The target is a ribbon-helix-helix domain-containing protein from Alphaproteobacteria.

Target sequence: MNVKRSLSLAGHRTSLALEPEFWTAAESLAGQRGQSLAAFVLDIDRTRGARNLASAVRVAVLADLTAPQRAVSSS

Starting antibody Fv, numbered sequentially along each chain (H: marks heavy-chain residues, L: light-chain ones, and target residues have no prefix): VH: EVQLQQSGPVLVKPGASVKISCKASGYSDDKPVIHWVRQSNGKSLEWIGRIDVYFGLASYKHNFKDKASLTVDKSSSTAYMELHSLTSEDSAVYYCARNAGDYWGQGTTLTVSS VL: QAVVTQESALTTSPGETVTLTCRSSTGAVTTGNYANWVQEKPDHLFTGLIAGTSNRVPGVPARFSGSLIGDKAALTITGAQTEDEAIYFCALYYSGMRVFGGGTKLTVL

Computed backbone of the complex, before any changes:
């Protein structure tokens, strides 16, 4: 089930729909970076190339959740 | 206005454990990450770790992973840091901070004295 | 392990512009390090100023700005005031961890 949000990205309004869990994870990741949710999404939008924005955001969230905090603690 | 209220000062003996709380209150519409930081000698800051309040996921600086345990009670919006096997080198002021450090708690003074 | 380096002390005068810097031992500071600037005033009073390199925390005076200058993160105070006398820490993000600099004591005379 997707939740739709409207975001202002560099002066352009963009509509984005993500599952609630991905919105929550995106907010957490943005907070860790000291960014608004819009700024977090904008950074991804600028680096995604031709990839779908929702997909790019989900992948960024996935990369954070699998980041080596868990691997570093084992080493 | 967002406020982070920490538990009061603690005096303990070497070898003890303590649990420090950090309660968030006031207006907030985000899902915070709570960072824990200590200040020794009144100067240097050391990042200890963070906990994502919504997911309960904790990450630690490698030298603190056996010293600190981070937990959260979502129903009370309170984060906790338990510190283990304390020595005099752990005497410091301990802070919680929200997200990238936009709001800070008032600090909790820990004194480890033999 | 990353080391973050700041000037130990700087002196300025009311009305002047002063810039504090934050260097990383791992190379140039980028926006991916999400530089954070925090002010410490007497009695352990910490106030967040800048997050995510350049994003001013709500309520922080406009004279505080954050940027990247060369290979470093920078905090610029445009028109310093006597109440800006404080210790300023930067912190840099490295793969989910934060590393603080040693702090810069700013004196406003």
């Amino acid at each position: 089930m997707n939740v739709k949000r409207s975001l202002s990205l560099a002066g352009h309004r963009t509509s984005l729909a993500l599952e609630p869990e991905f919105w929550t994870a995106a907010e957490s990741l943005a907070g860790q970076r000291g960014q608004s949710l819009a700024a977090f999404v904008l950074d991804i939008d600028r680096t995604r190339g031709a990839r779908n924005l929702a997909s790019a955001v989900r992948v960024a969230v996935l990369a954070d959740l699998t980041a080596p905090q868990r691997a570093v603690s084992s080493s | 206005e967002v406020q982070l209220q920490q538990s009061g000062p603690v005096l303990v003996k070497p070898g003890a454990s303590v649990k420090i709380s950090c309660k968030a209150s006031g207006y907030s519409d985000d899902k915070p990450v709570i960072h824990w930081v200590r200040q020794s000698n009144g100067k240097s800051l050391e990042w200890i770790g963070r906990i994502d309040v919504y997911f309960g996921l904790a990450s630690y600086k490698h030298n603190f992973k056996d010293k600190a345990s981070l937990t959260v009670d979502k129903s009370s919006s309170t984060a906790y840091m338990e510190l283990h096997s304390l020595t005099s080198e752990d005497s410091a002021v301990y802070y919680c901070a929200r997200n990238a450090g936009d709001y800070w708690g008032q600090g909790t003074t820990l004194t480890v004295s033999s | 392990q990353a080391v973050v380096t700041q000037e130990s002390a700087l002196t300025t005068s009311p009305g002047e512009t002063v810039t504090l810097t934050c260097r990383s031992s791992t190379g140039a500071v980028t926006t991916g390090n999400y530089a954070n600037w925090v002010q410490e005033k007497p009695d352990h009073l910490f106030t967040g100023l800048i997050a995510g390199t350049s994003n001013r925390v709500p309520g922080v005076p406009a004279r505080f700005s954050g940027s990247l200058i060369g290979d470093k993160a920078a905090l610029t105070i445009t028109g310093a005031q006597t109440e800006d006398e404080a210790i300023y820490f930067c912190a840099l993000y490295y793969s989910g961890m934060r590393v603080f600099g040693g702090g810069t004591k700013l004196t406003v005379l």

All structures and changes in binding described here are computer predictions, not laboratory measurements.

## Variant 1: H:F55P

H:F55P puts proline in CDR-H2, and the modelled interaction gets weaker than that of the starting design, our first template. Neither version has a dependable position on the target, so contacts cannot explain the difference. Proline removes an aromatic ring and restricts the backbone, and either effect could matter.

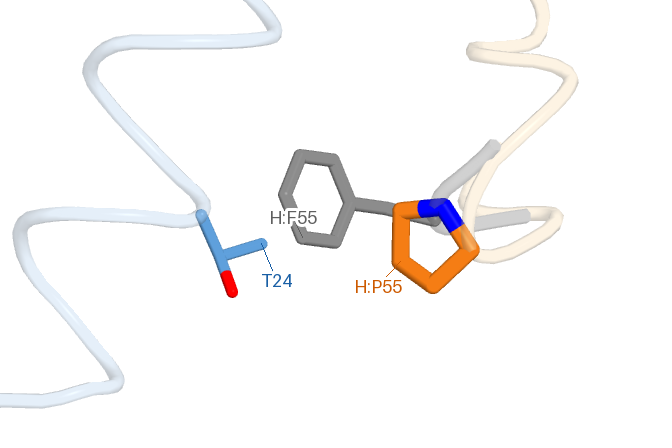
H:F55P near target Thr24, with the old binder laid onto the new pose, the old side chain in gray, the new one in orange and target residues in blue. In every panel, a dashed line is a polar contact in that particular model; the text counts only contacts that most of the models share.

## Variant 2: H:A58S, H:A100T and L:Y34E

Combining H:A58S in CDR-H2, H:A100T in CDR-H3 and L:Y34E in CDR-L1 weakens the modelled interaction. Two alanines become hydroxyl-bearing residues, while an aromatic side chain becomes an acid. The pose remains uncertain, and the loss cannot be assigned to any one change. None is kept.

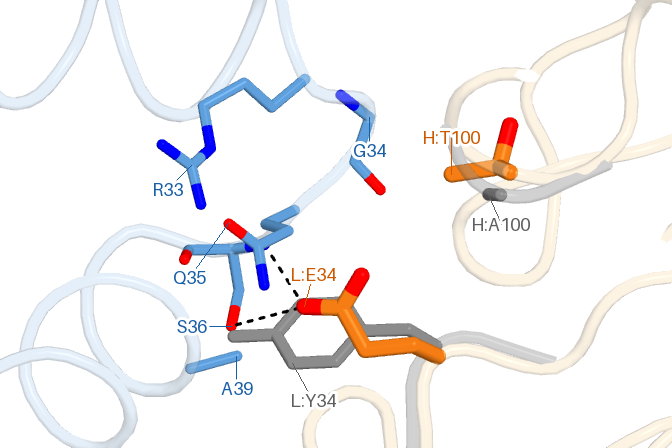
L:Y34E and H:A100T with target Arg33, Gly34 and Gln35, the old binder overlaid on the new pose.

## Variant 3: L:Y34F

With L:Y34F alone, the modelled interaction stays about the same. Phenylalanine keeps tyrosine's ring without its hydroxyl, and it rests against target Arg33 and Gln35. The template offers no reliable contacts for comparison, but the hydroxyl seems dispensable in this background. With nothing gained, the template keeps tyrosine.

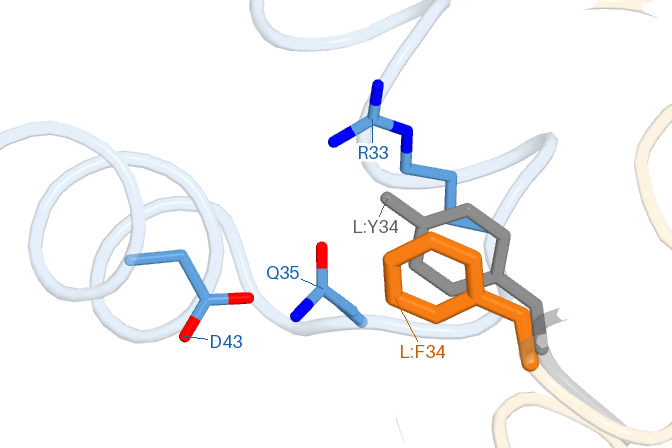
L:Y34F beside target Arg33, Gln35 and Asp43.

## Variant 4: L:Y34V

L:Y34V makes the modelled interaction weaker and is dropped. Valine is hydrophobic like phenylalanine, but it is short and branched, with no flat face. Its placement is too uncertain to read, though the contrast with variant 3 suggests that reach or ring shape matters more here than hydrophobicity alone.

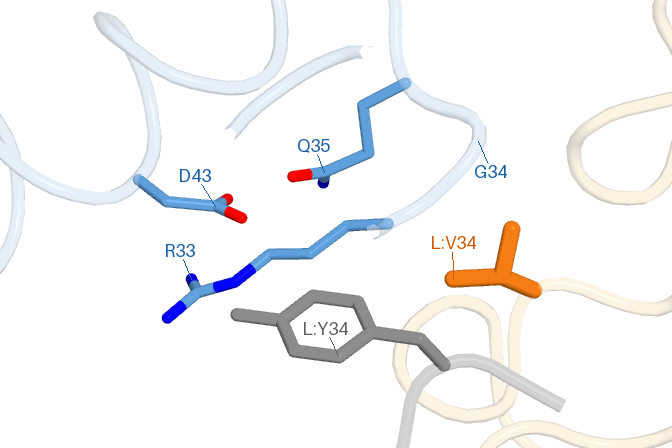
L:Y34V with target Arg33, Gly34, Gln35 and Asp43.

## Variant 5: L:A51S

The modelled interaction weakens with L:A51S, a framework change just before CDR-L2. Serine adds only a hydroxyl, which can be costly in a tight space with no hydrogen-bond partner. Without a trustworthy pose on either side of the change, that remains a guess. Alanine stays.

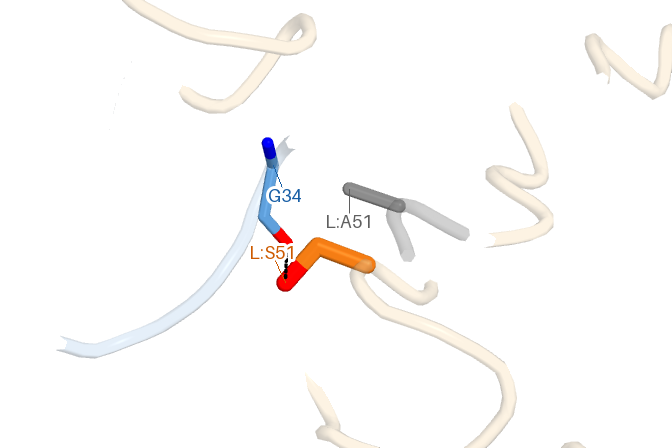
L:A51S near target Gly34.

## Variant 6: L:Y34H

Back in CDR-L1, L:Y34H leaves the modelled interaction essentially level, and the template is unchanged. Histidine lies against target Arg33 and hydrogen-bonds to its backbone. Tyrosine, phenylalanine and histidine differ in polarity yet perform alike, which points to the flat ring as their useful common feature.

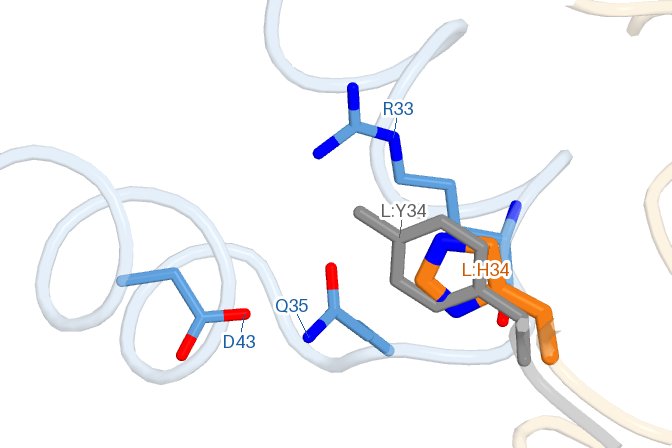
L:Y34H alongside target Arg33, Gln35 and Asp43.

## Variant 7: L:Y93N

L:Y93N, in CDR-L3, gives a weaker modelled interaction. Asparagine can still form hydrogen bonds, but it has neither tyrosine's length nor its broad surface. The poses are too uncertain to show which property is missed, and L:Tyr93 remains in the template.

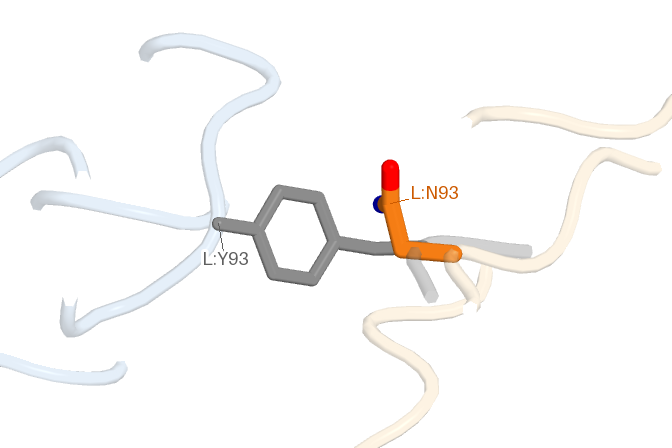
L:Y93N with the old binder laid onto the new pose and no target residue close enough to draw.

## Variant 8: H:Y54H and L:R98D

Pairing H:Y54H in CDR-H2 with L:R98D in CDR-L3 weakens the modelled interaction. The first shrinks an aromatic side chain, and the second turns a long positive residue into a short negative one. No dependable contacts help to separate their effects, and both are discarded.

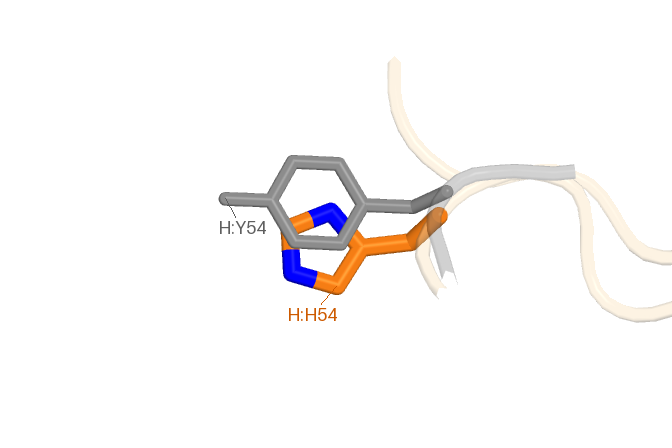
H:Y54H with the old binder overlaid on the new pose and no target residue within drawing distance.

## Variant 9: H:R50H, H:N99S and L:G52T

This variant brings together H:R50H in CDR-H2, H:N99S in CDR-H3 and L:G52T in CDR-L2, and its modelled interaction is weaker. Both heavy-chain side chains get shorter, while a flexible glycine becomes a branched threonine. The binder still has no settled placement, so the cause is unresolved and the template stands.

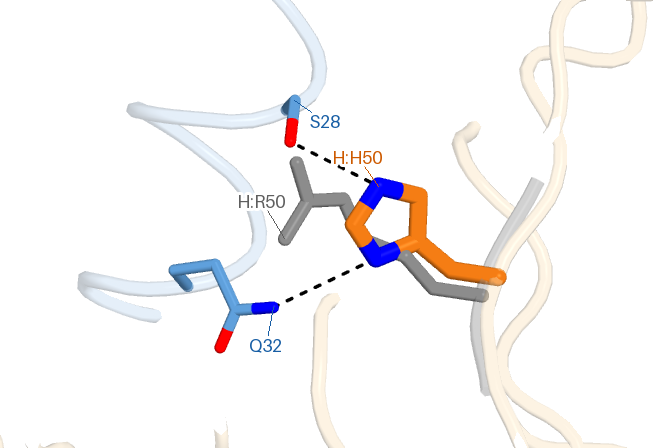
H:R50H near target Ser28 and Gln32, with the old binder laid onto the new pose.

## Variant 10: H:N99D, L:Y34L and L:A51S

Together, H:N99D, L:Y34L and L:A51S make the modelled interaction weaker. CDR-H3 gains a negative charge, CDR-L1 loses its ring, and the framework takes the serine that was unfavorable alone. Any of these could contribute, and there are no reliable contacts to decide among them. The starting design is still the template.

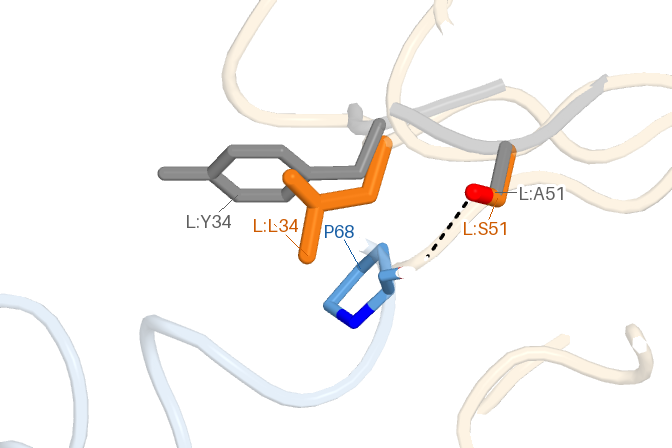
L:Y34L and L:A51S with target Pro68, the old binder overlaid on the new pose.

## Variant 11: H:D52N, H:L57I and L:Y34D

With H:D52N and H:L57I in CDR-H2 and L:Y34D in CDR-L1, the modelled interaction gets stronger. This variant becomes the template.

An uncertain placement gives way to a defined one. L:Asp34 sits against target Arg33 and forms a salt bridge with it. H:Asn52 just brushes target Ser28 and Leu65, and H:Ile57 grazes Leu65 too. It is tempting to credit the salt bridge, but removing a charge beside hydrophobic Leu65 could also help, and this variant alone cannot separate the changes.

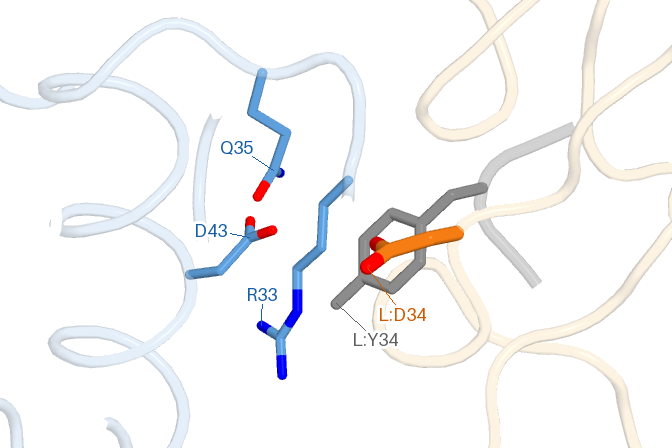
L:Y34D with target Arg33, Gln35 and Asp43.

## Variant 12: L:D34Y

L:D34Y restores the original tyrosine, and the modelled interaction grows stronger again. The salt bridge to target Arg33 is replaced by a hydrogen bond, and the ring lies against both Arg33 and Gln35. Elsewhere, L:Tyr93 gains contact with target Gln32. A broad ring appears to suit this patch better than a complementary charge does.

This new template differs from the start only by H:D52N and H:L57I. That pair therefore improves the prediction without the aspartate, although the share of each is unknown.

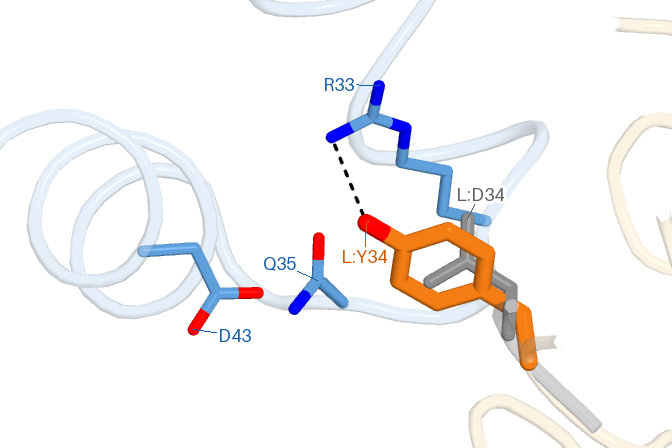
L:D34Y beside target Arg33, Gln35 and Asp43.

## Variant 13: H:R50Y, H:F55Q and H:S59R

Three CDR-H2 changes, H:R50Y, H:F55Q and H:S59R, leave the modelled interaction far weaker, and none is carried forward.

In the template, H:Arg50 forms a salt bridge with target Asp64 and a hydrogen bond to its backbone, while also touching and hydrogen-bonding to Gln32. H:Phe55 covers target Thr24, Ala25 and Leu65, and H:Ser59 only skims Gln69. The variant has no dependable pose. Losing the charge at H:50 or the nonpolar ring at H:55 could explain this, as could the added bulk at H:59.

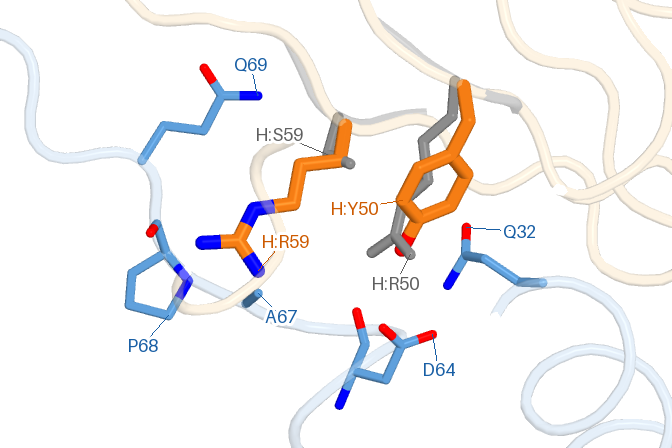
H:R50Y and H:S59R laid onto the template's pose, with target Gln32, Asp64, Ala67, Pro68 and Gln69.

## Variant 14: H:N52L and L:R98W

H:N52L in CDR-H2 and L:R98W in CDR-L3 strengthen the modelled interaction, and both enter the template.

Where H:Asn52 scarcely reaches target Ser28 and Leu65, leucine fits against both, offering Leu65 a nonpolar partner. L:Arg98 makes only glancing contact with target Gln32, whereas tryptophan hydrogen-bonds to it and leans on Arg33. Its indole combines an NH donor with a wide face, a plausible match for this pair of residues. H:Arg50 gives up its contacts with Gln32, so the interface trades some interactions for others. Either change, or both, may account for the gain.

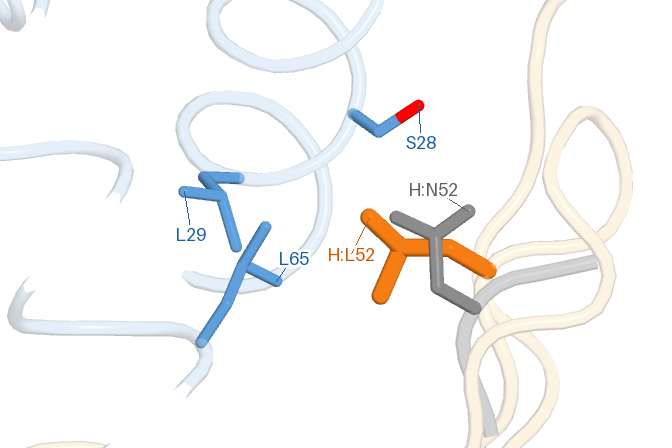
H:N52L among target Ser28, Leu29 and Leu65.

## Variant 15: H:L52F, H:Y54N and L:G96D

The modelled interaction becomes much weaker when H:L52F and H:Y54N in CDR-H2 join L:G96D in CDR-L3. The template is retained.

Before the changes, H:Leu52 nestles against target Ser28 and Leu65, H:Tyr54 rests on Thr24, and L:Gly96 lightly touches Asp64 and Pro68. Afterwards, the binder cannot be placed reliably. Phenylalanine may be too bulky, asparagine may be too short to cover Thr24, or the new aspartate may repel target Asp64. These possibilities are not tested separately.

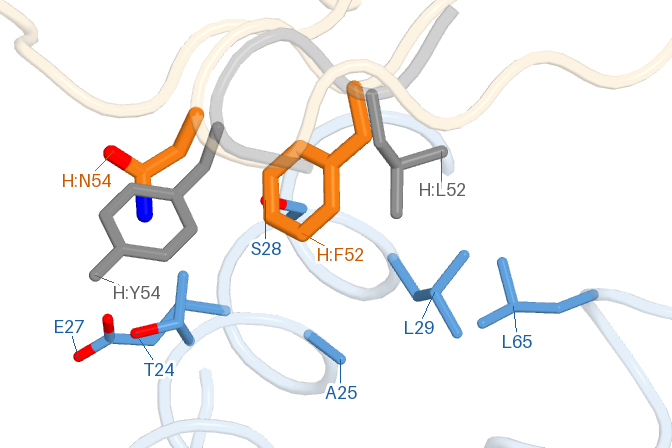
H:L52F and H:Y54N laid onto the template's pose, with target residues including Thr24, Ser28 and Leu65.

## Variant 16: L:A51Y and L:G96K

L:A51Y in the framework and L:G96K in CDR-L3 weaken the modelled interaction sharply, and neither is kept.

Both replace small residues that only graze the target, L:Ala51 at Arg33 and Gly34 and L:Gly96 at Asp64 and Pro68. The tyrosine now presses on target Gly34, while the lysine meets Asp64 and hydrogen-bonds to the backbone of Ala63.

The pose also shifts. H:Leu52, H:Ile57 and H:Ala100 gain packing with target Leu29, Leu65 and Arg33, respectively. However, H:His35 loses contact with target Gln32, H:Asn99 leaves Gly31, and L:Tyr34 loses its hydrogen bond to Arg33. The added bulk may push the binder out of a better fit, which the new contacts fail to make up for.

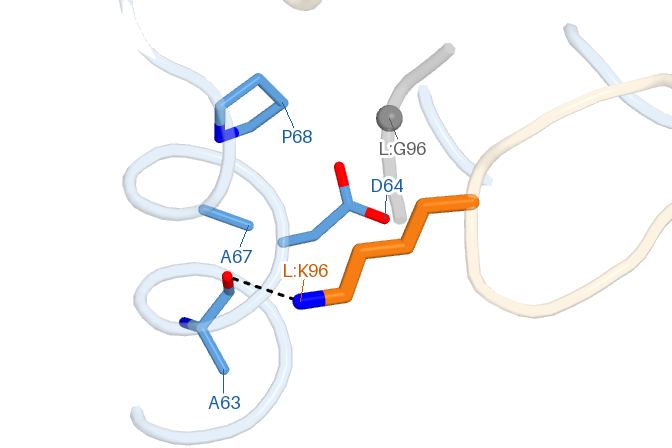
L:G96K with target Ala63, Asp64, Ala67 and Pro68.

## The resulting design and its interface

The best design is variant 14, which carries H:D52L, H:L57I and L:R98W relative to the start. Its modelled interaction is far stronger than the starting design's, and its interface is predicted with confidence.

Final sequence: VH: EVQLQQSGPVLVKPGASVKISCKASGYSDDKPVIHWVRQSNGKSLEWIGRILVYFGIASYKHNFKDKASLTVDKSSSTAYMELHSLTSEDSAVYYCARNAGDYWGQGTTLTVSS VL: QAVVTQESALTTSPGETVTLTCRSSTGAVTTGNYANWVQEKPDHLFTGLIAGTSNRVPGVPARFSGSLIGDKAALTITGAQTEDEAIYFCALYYSGMWVFGGGTKLTVL

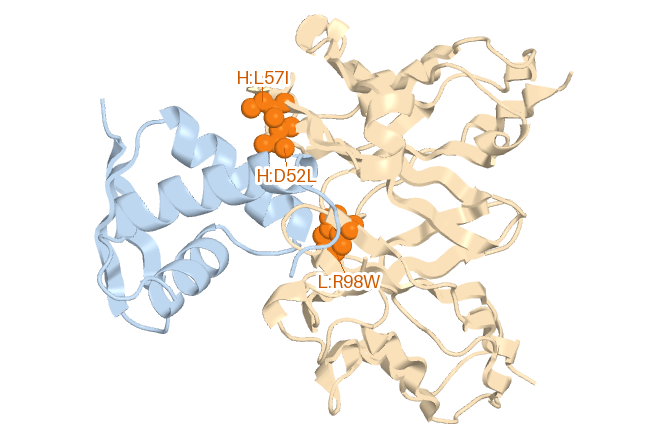
The whole final complex, with the target in pale blue, the binder in pale orange and side chains that differ from the start as orange spheres.

The predictions favor aromatic side chains around target Gln32 and Arg33. L:Tyr34 lies against Arg33 and Gln35 and hydrogen-bonds to Arg33 and Asp43. This is the best-tested position: phenylalanine and histidine roughly match tyrosine in the starting background, while valine and aspartate fall short of it in direct comparisons. L:Tyr93 and L:Trp98 both hydrogen-bond to Gln32, with the tyrosine also bonding to Asp64 and the tryptophan resting on Arg33. H:Val33 and H:His35 add packing around Gln32.

Along the target's helices, the favored design pairs nonpolar packing with complementary charges. H:Leu52 meets Ser28 and Leu65, the rings of H:Tyr54 and H:Phe55 cover the area around Thr24, and H:Ser59 and L:Met97 touch Pro68. H:Lys31 and H:Arg50 form salt bridges with Glu27 and Asp64, respectively. The target's backbone is engaged too, through hydrogen bonds from H:Ala100 to Gly31, L:Gly52 to Arg33 and L:Asn55 to Gly34.

The predictions disfavor proline at H:55, serine at L:51 and asparagine at L:93, each tested alone. With less certainty, because the evidence comes from combined changes, they favor keeping arginine at H:50, a medium-sized nonpolar residue at H:52 and tyrosine at H:54, and avoiding bulky replacements at L:51 or charged ones at L:96.